The binder covers a patch of loops, strand edges and a short piece of helix on a DUF559 domain-containing protein from Propionibacterium freudenreichii. This surface mixes hydrophobic side chains with charged ones, many of them acidic.

Target sequence: MTLPGVESALESRYVRNVVRDHGLPEGERQVWLGRTRVDCLIPEYGLIIELDGRAHHEHRRFRDMGRDNANLVDRGLVTLRYGWHDVATRPCSVARQLASILHRRGWDGSPRPCKRCRQPGPQLH

Starting design, a 76-residue minibinder: SSRNRVYRVPARGASLRQLRRQQRRMIRENAPNERATVEFTRPRTGRTLPVELTPRQFARYVRRIARRRRRRRRRQ

Here is the predicted structure of the unmutated complex.
Amino acid sequence: MTLPGVESALESRYVRNVVRDHGLPEGERQVWLGRTRVDCLIPEYGLIIELDGRAHHEHRRFRDMGRDNANLVDRGLVTLRYGWHDVATRPCSVARQLASILHRRGWDGSPRPCKRCRQPGPQLH
Amino acid sequence: SSRNRVYRVPARGASLRQLRRQQRRMIRENAPNERATVEFTRPRTGRTLPVELTPRQFARYVRRIARRRRRRRRRQ
Repeated sequence: MTLPGVESALESRYVRNVVRDHGLPEGERQVWLGRTRVDCLIPEYGLIIELDGRAHHEHRRFRDMGRDNANLVDRGLVTLRYGWHDVATRPCSVARQLASILHRRGWDGSPRPCKRCRQPGPQLH
Repeated sequence: SSRNRVYRVPARGASLRQLRRQQRRMIRENAPNERATVEFTRPRTGRTLPVELTPRQFARYVRRIARRRRRRRRRQ
């Protein structure tokens, strides 16, 4: 179970640190697809972004897999799942992965480097 | 009462005129927090993607598309 403020913080961190900091399409947040609600939908590129809270639940993983498969088969939507670790500690890596997927689906933009991308050390831009 | 109206837009390539026309319809026909069905049509596959959005959510979508198109035009 996720505390009420944790999901909001994760979404805010995703939007700021992955999307806006790297110039990626934002999509629409908290939208309904039939009887289920998804965290983010990028309709132009057929992508669902699900932001998994901090809870470690194996049974939720199987339920999520079934829902993701149904969205793919029935709606043609690919689901990308990111957790707190991904968004909080590796936002640049997440942004690079997301940009690559967007490009394969017809996005004609380019991701921009954020402040973290320009820090001293290995340059993996 | 159940809402049966559907607002159809292309998933990509919709003109701002098309989007704003559907936005005005939605505002006229729905309460501000009432979910309505927006069908995004994908040109490559012909598939429709029904999404439940409120008029406020769809307005935000339209503004985002308009901003993206303004940025693209400035860079040309």

All structures here are computed, so every effect on binding is a prediction rather than a measurement. Each step edits the running best, initially the starting design, and is compared with it.

Binder Phe40, in the second strand, rests on target Pro43, while binder Ile65, in the second helix, grazes target Glu44. What happens with F40H and I65H?

Result: A large predicted loss, with no reliable placement of the binder. Histidine may be too polar to replace these hydrophobic side chains, though either edit could be responsible.

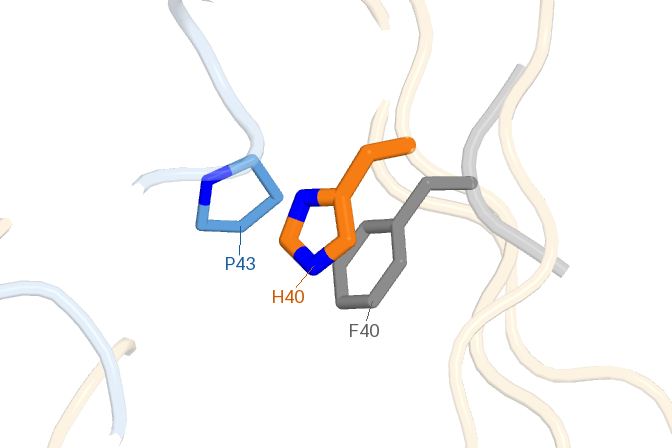
F40H is shown near target Pro43, with the old side chain gray, the new one orange and target residues blue. In every panel, a dashed line is a polar contact in that particular model; the description keeps to bonds found in a majority of the models.

In the binder's strands, Arg42 hydrogen-bonds to the backbone of target Gly76, and Glu52 pairs backbones with target Trp32 and lies against its ring. Helical binder Tyr61 touches target Glu28. How do R42Q, E52Q and Y61W fare?

Result: Together they give a predicted loss. Binder Gln52 adds a hydrogen bond to the target's Gly34 backbone, and binder Trp61 makes one to target Glu44. However, binder Gln42 only skims the surface, and binder Arg12 loses contacts with target Glu44 and Arg105, which may outweigh the additions.

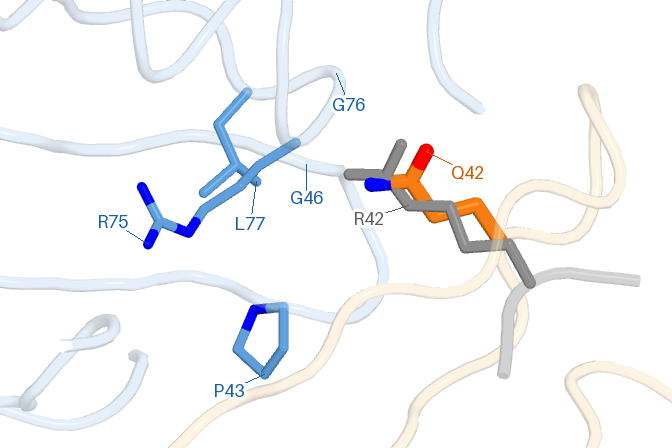
R42Q is shown with target Pro43, Arg75, Gly76 and Leu77.

Binder Glu52 pairs with target Trp32, and binder Gln57, in the second helix, hydrogen-bonds to the target's Gln30 backbone. What do E52Y and Q57E do?

Result: The predicted loss is large, and the docking becomes uncertain. A bulky ring may disturb the strand pairing, or the new negative charge may be repelled by target Glu28.

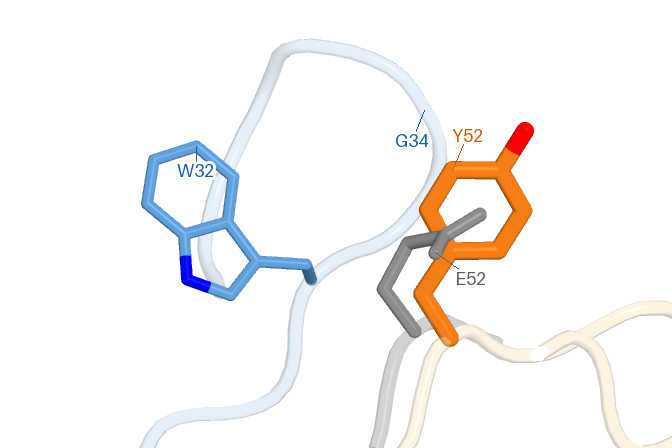
E52Y is shown beside target Trp32 and Gly34.

Binder Arg35 reaches from a loop to target Trp32, while helical binder Arg60 brushes target Glu28. What follows from R35M and R60T?

Result: A large predicted loss. Both replacements keep similar contacts, so these explain little. Removing two positive charges may weaken attraction to the acidic surface.

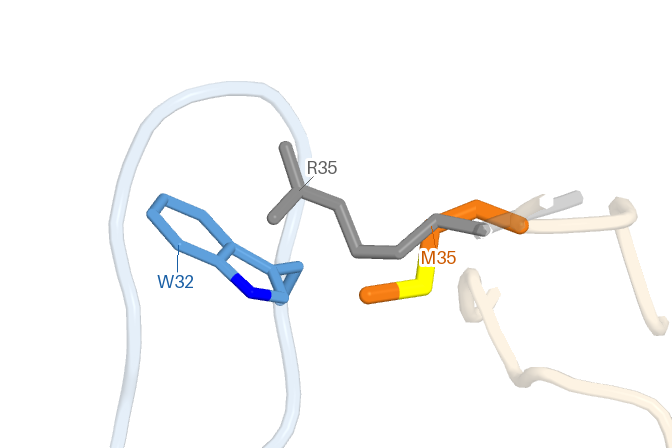
R35M is shown against target Trp32.

Binder Arg12, in a loop, lies against target Glu44 and Tyr45 and hydrogen-bonds to the backbone at target Arg105 and Gly106. Binder Tyr61 touches target Glu28. How does the design respond to R12L and Y61H?

Result: It takes a predicted loss. Binder Leu12 still meets target Glu44 and Tyr45, but its side chain cannot hydrogen-bond, and the smaller binder His61 hardly reaches target Glu28. Either could contribute.

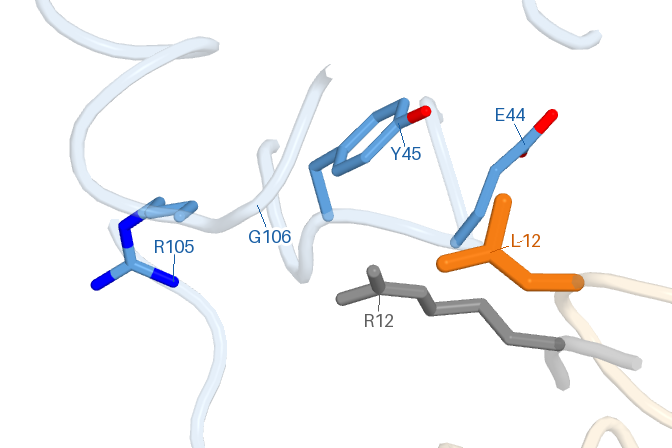
R12L is shown with target Glu44, Tyr45, Arg105 and Gly106.

Binder Leu49, in the third strand, nestles against target Arg75 and Leu77. Helical binder Arg64 lies along target Glu26 and Gly27 and forms a salt bridge with target Glu28. What comes of L49D and R64D?

Result: The binder has no dependable position, a large predicted loss. Likely reasons are a charge placed in a hydrophobic contact and an acid facing other acids.

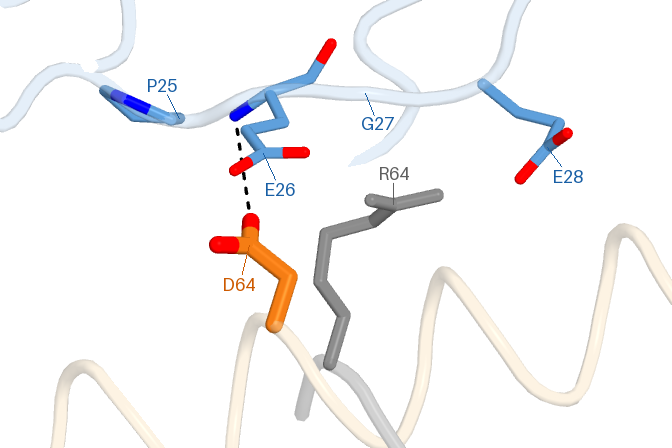
R64D is shown with the target loop from Pro25 to Glu28.

Binder Val51, in the third strand, sits among target Val31, Leu33 and Leu41. Binder Glu52 pairs with target Trp32, and binder Arg64 bridges to target Glu28. What about V51Y, E52D and R64K?

Result: The trio brings a large predicted loss and no credible complex. Tyrosine may overfill the hydrophobic site, and aspartate generally suits strands poorly, but the edits cannot be separated.

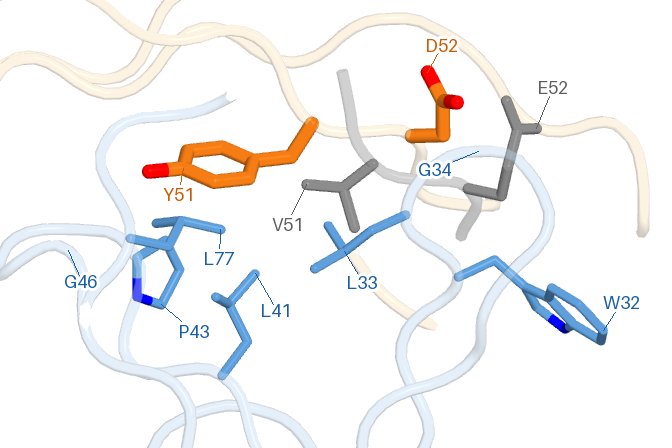
V51Y and E52D are shown with target Trp32, Leu33 and Leu41.

Binder Arg12 lies against target Glu44 and Tyr45 and bonds to the nearby backbone, while binder Arg42 bonds to the target's Gly76 backbone. Where do R12K and R42Y lead?

Result: To a predicted gain, and both edits enter the running best. Binder Lys12 keeps the charge and the contacts with target Glu44 and Tyr45. Binder Tyr42 hydrogen-bonds to the target's Pro43 backbone, and binder Arg47 now touches target Gly76. Removing a positive charge near target Arg105 may help.

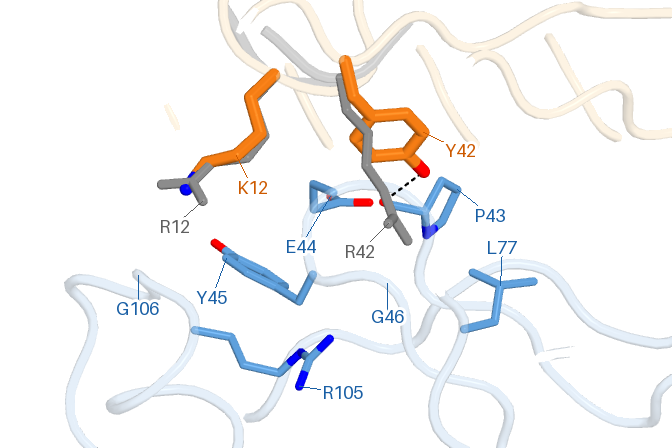
R12K and R42Y are shown with target Pro43, Glu44, Tyr45 and Arg105.

Binder Lys12 touches target Glu44 and Tyr45, and binder Tyr42 bonds to target Pro43. What is the effect of K12Q and Y42R?

Result: A large predicted loss. Binder Gln12 holds no lasting contact. Binder Arg42 regains its bond to target Gly76 but sits near the like charge of target Arg105. Lost packing at target Val31 and Glu28 may add to the cost.

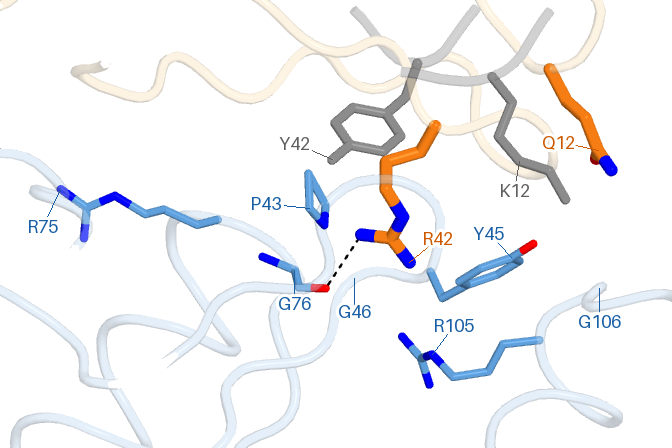
Y42R and K12Q are shown with target Tyr45, Gly76 and Arg105.

Binder Phe40 covers target Pro43, and binder Gln57 bonds to the target's Gln30 backbone. How do F40K and Q57N turn out?

Result: The predicted loss is large, with no trustworthy binding arrangement. Lysine lacks a flat ring to lay against proline, and asparagine may be too short for the backbone bond.

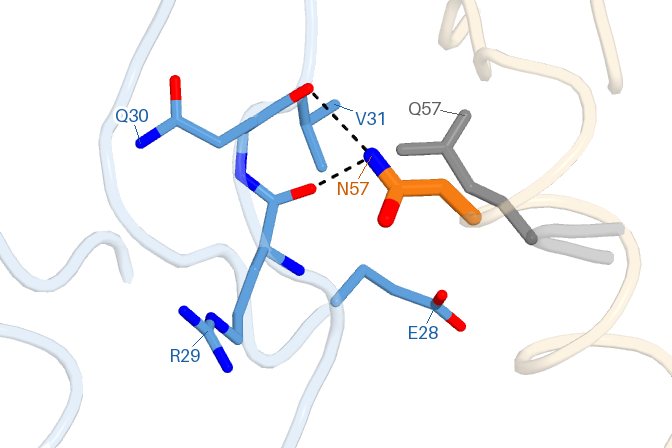
Q57N is shown with the target stretch from Glu28 to Val31.

Binder Glu52 pairs with target Trp32, and binder Tyr61 rests on target Glu28. What do E52Q and Y61W do alongside binder Lys12 and Tyr42?

Result: They yield a predicted gain and join the running best. Binder Gln52 keeps the pairing and adds a bond to the target's Gly34 backbone. Binder Trp61 lies against target Pro43 and hydrogen-bonds to target Glu44, which suits a broad ring bearing an NH donor. Binder Arg60 also bridges to target Glu28. The same pair accompanied R42Q in an earlier predicted loss, so its surroundings appear to matter.

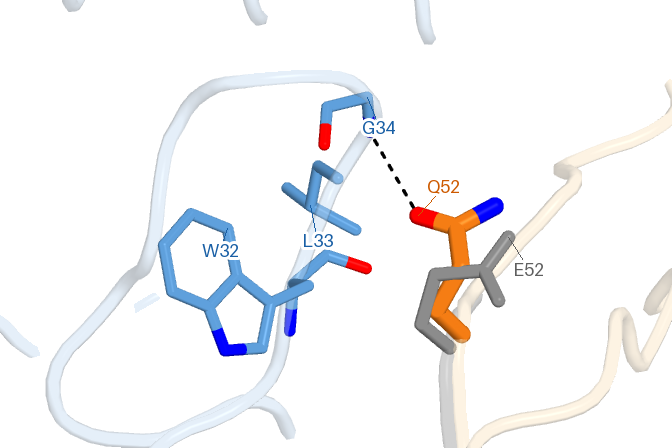
E52Q is shown with target Trp32, Leu33 and Gly34.

In a binder loop, Ala11 grazes target Pro43 and Glu44. Binder Tyr42 touches and bonds to target Pro43, and binder Leu53, in the third strand, meets target Val31. What happens with A11L, Y42Q and L53Y?

Result: A predicted gain, and all three pass into the running best. Binder Leu11 fits against target Pro43 and Glu44. Binder Tyr53 keeps the contact with target Val31 and adds packing and a hydrogen bond at target Glu28. The larger side chains plausibly outweigh the contacts given up at binder positions 12 and 42.

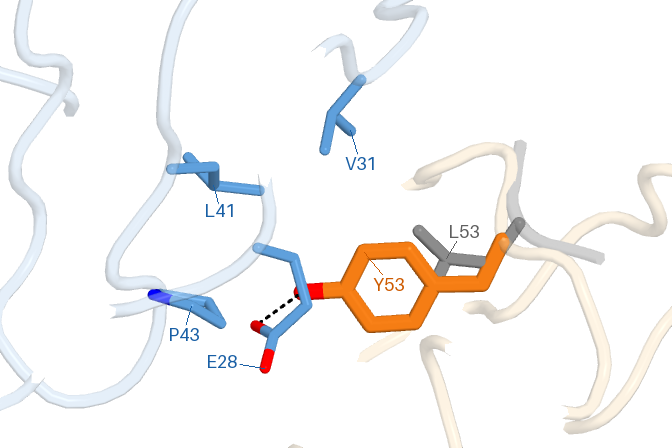
L53Y is shown with target Glu28, Val31, Leu41 and Pro43.

Binder Gln42 has no stable contact, while binder Arg68, in the second helix, now lies against target Tyr45 and bonds to the target's Gly106 backbone. How do Q42M and R68A compare?

Result: They produce a predicted loss. Binder Met42 only brushes target Arg75, and binder Ala68 gives up both arginine contacts. This step alone cannot tell which edit matters.

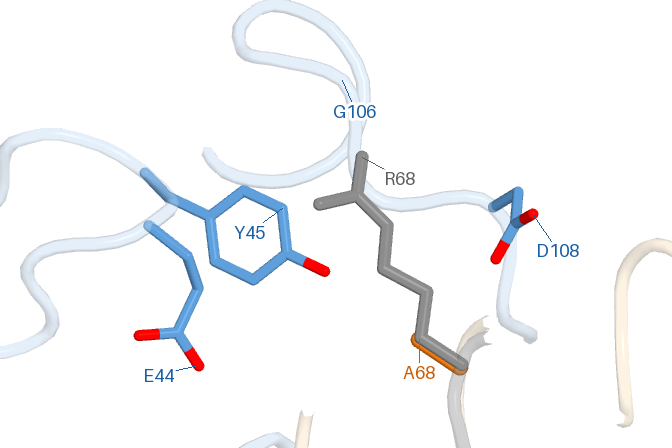
R68A is shown with target Glu44, Tyr45, Gly106 and Asp108.

Binder Leu49 touches target Arg75 and Leu77, and helical binder Arg71 forms a salt bridge with target Asp108. What follows from L49Y and R71Q?

Result: The outcome is a predicted loss. Binder Tyr49 keeps leucine's contacts and adds a bond to the target's Pro43 backbone, but binder Gln71 disengages. The missing salt bridge is a plausible cause.

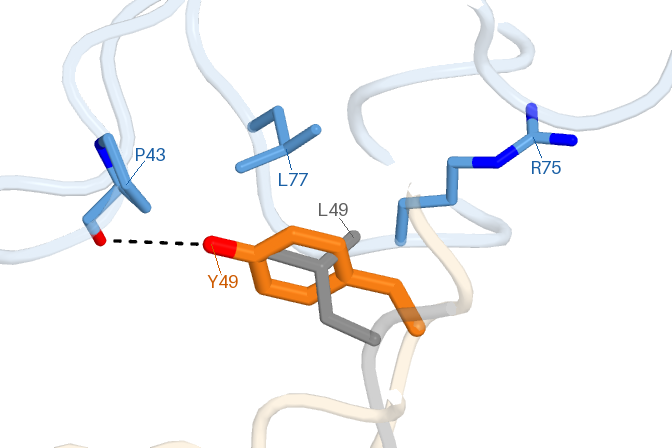
L49Y is shown with target Pro43, Arg75 and Leu77.

Binder Ile65 now sits against target Glu44, and binder Arg71 bridges to target Asp108. What do I65H and R71Y bring?

Result: A predicted loss. Binder His65 keeps no regular contact, binder Tyr71 scarcely reaches target Asp108, and binder Trp61 slips off target Pro43. Both neutral replacements at binder position 71 accompany predicted losses, suggesting that its charge helps.

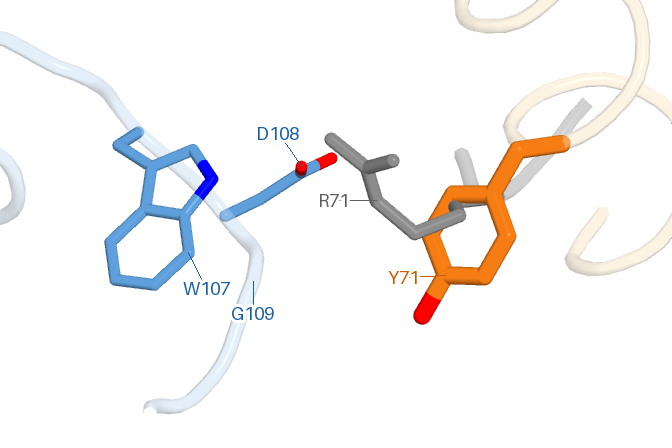
R71Y is shown with target Trp107, Asp108 and Gly109.

Binder Gln57 now touches target Glu28 and bonds to the target's Arg29 backbone, while binder Arg60 bridges to target Glu26. How do Q57E and R60N fare?

Result: The design suffers a large predicted loss. Both new residues make only glancing contact. Adding an acid and removing a base beside the target's glutamates probably works against the interface.

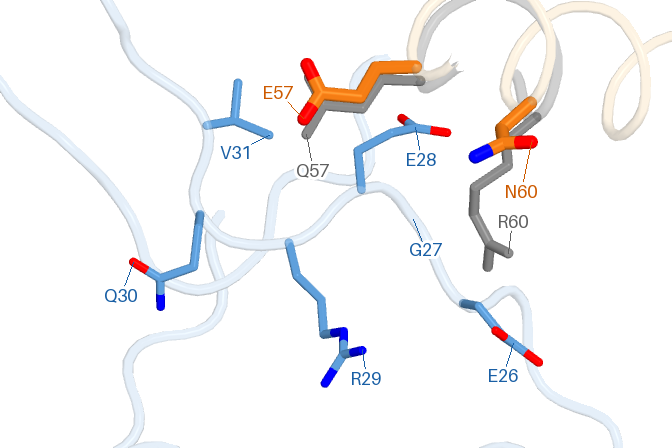
Q57E and R60N are shown with the target stretch from Glu26 to Val31.

Gln18 and Met26, in the binder's first helix, have no persistent target contacts. Binder Arg68 meets target Tyr45 and Gly106. What comes of Q18S, M26H and R68A?

Result: Predicted binding is essentially unchanged, and the running best stays. None of the new residues engages the target. Binder Arg68 therefore seems dispensable here, which casts suspicion on Q42M in the earlier pairing.

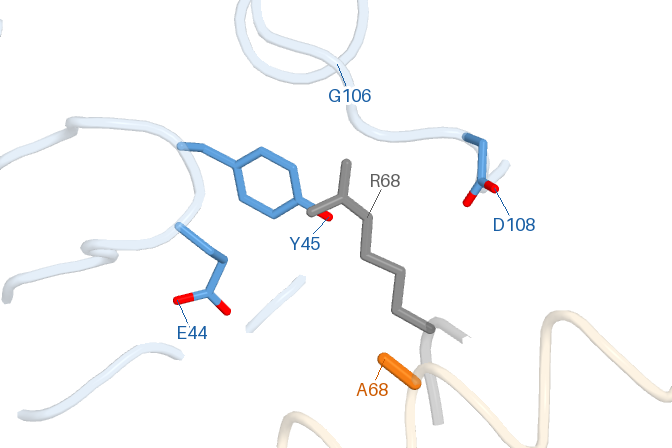
R68A is shown near target Tyr45, Gly106 and Asp108.

Binder Tyr53 contacts target Glu28 and Val31, and binder Arg68 meets target Tyr45 and Gly106. Binder Arg75, in the second helix, bonds to the target's Asp108 backbone. What happens with Y53E, R68S and R75Y?

Result: A large predicted loss. Binder Glu53 puts a negative charge beside target Glu28, while binder Ser68 and Tyr75 lose hold of the target. Repulsion and the missing ring are likely contributors, along with the reduced positive charge.

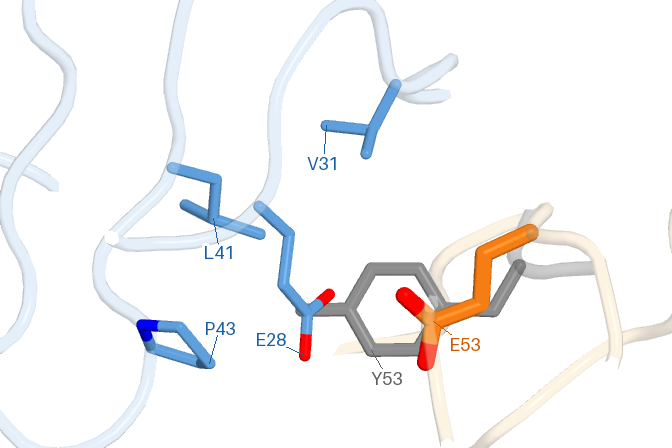
Y53E is shown with target Glu28, Val31, Leu41 and Pro43.

The best design overall carries A11L, R12K, R42Q, E52Q, L53Y and Y61W. It shows a large predicted gain over the start, with a confidently modeled interface.

Final sequence: SSRNRVYRVPLKGASLRQLRRQQRRMIRENAPNERATVEFTQPRTGRTLPVQYTPRQFARWVRRIARRRRRRRRRQ

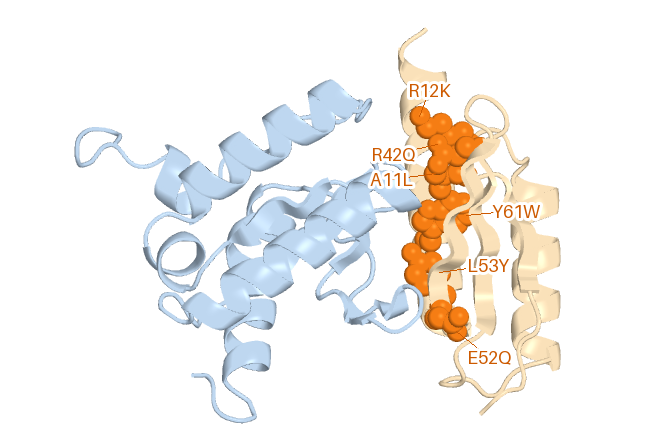
The final complex is shown with the target pale blue, the binder pale orange and side chains that differ from the start as orange spheres.

Because the edits came in groups, preferences at single positions remain inferences. The predictions favor a binder strand that pairs with target Trp32 through Gln52, with compact hydrophobic side chains nearby: binder Val51 against target Leu33 and Leu41, and binder Leu49 against target Arg75 and Leu77. They favor covering target Pro43 with binder Leu11, Phe40 and Trp61, and keeping binder Arg35 on target Trp32 and binder Ile65 on target Glu44.

Around the target's acids, the predictions favor hydrogen-bond donors and positive charge. Binder Tyr53 and Gln57 meet target Glu28, and binder Trp61 bonds to target Glu44. Binder Arg60, Arg64, Arg71 and Arg72 form salt bridges across target Glu26, Glu28, Glu44 and Asp108, while binder Arg68 appears more replaceable. The changes to avoid, by these predictions, are acids at binder positions 49, 53, 57 and 64, polar replacements for binder Phe40 or Ile65, a bulky ring at binder position 51, and loss of the positive charge at binder positions 60 and 71.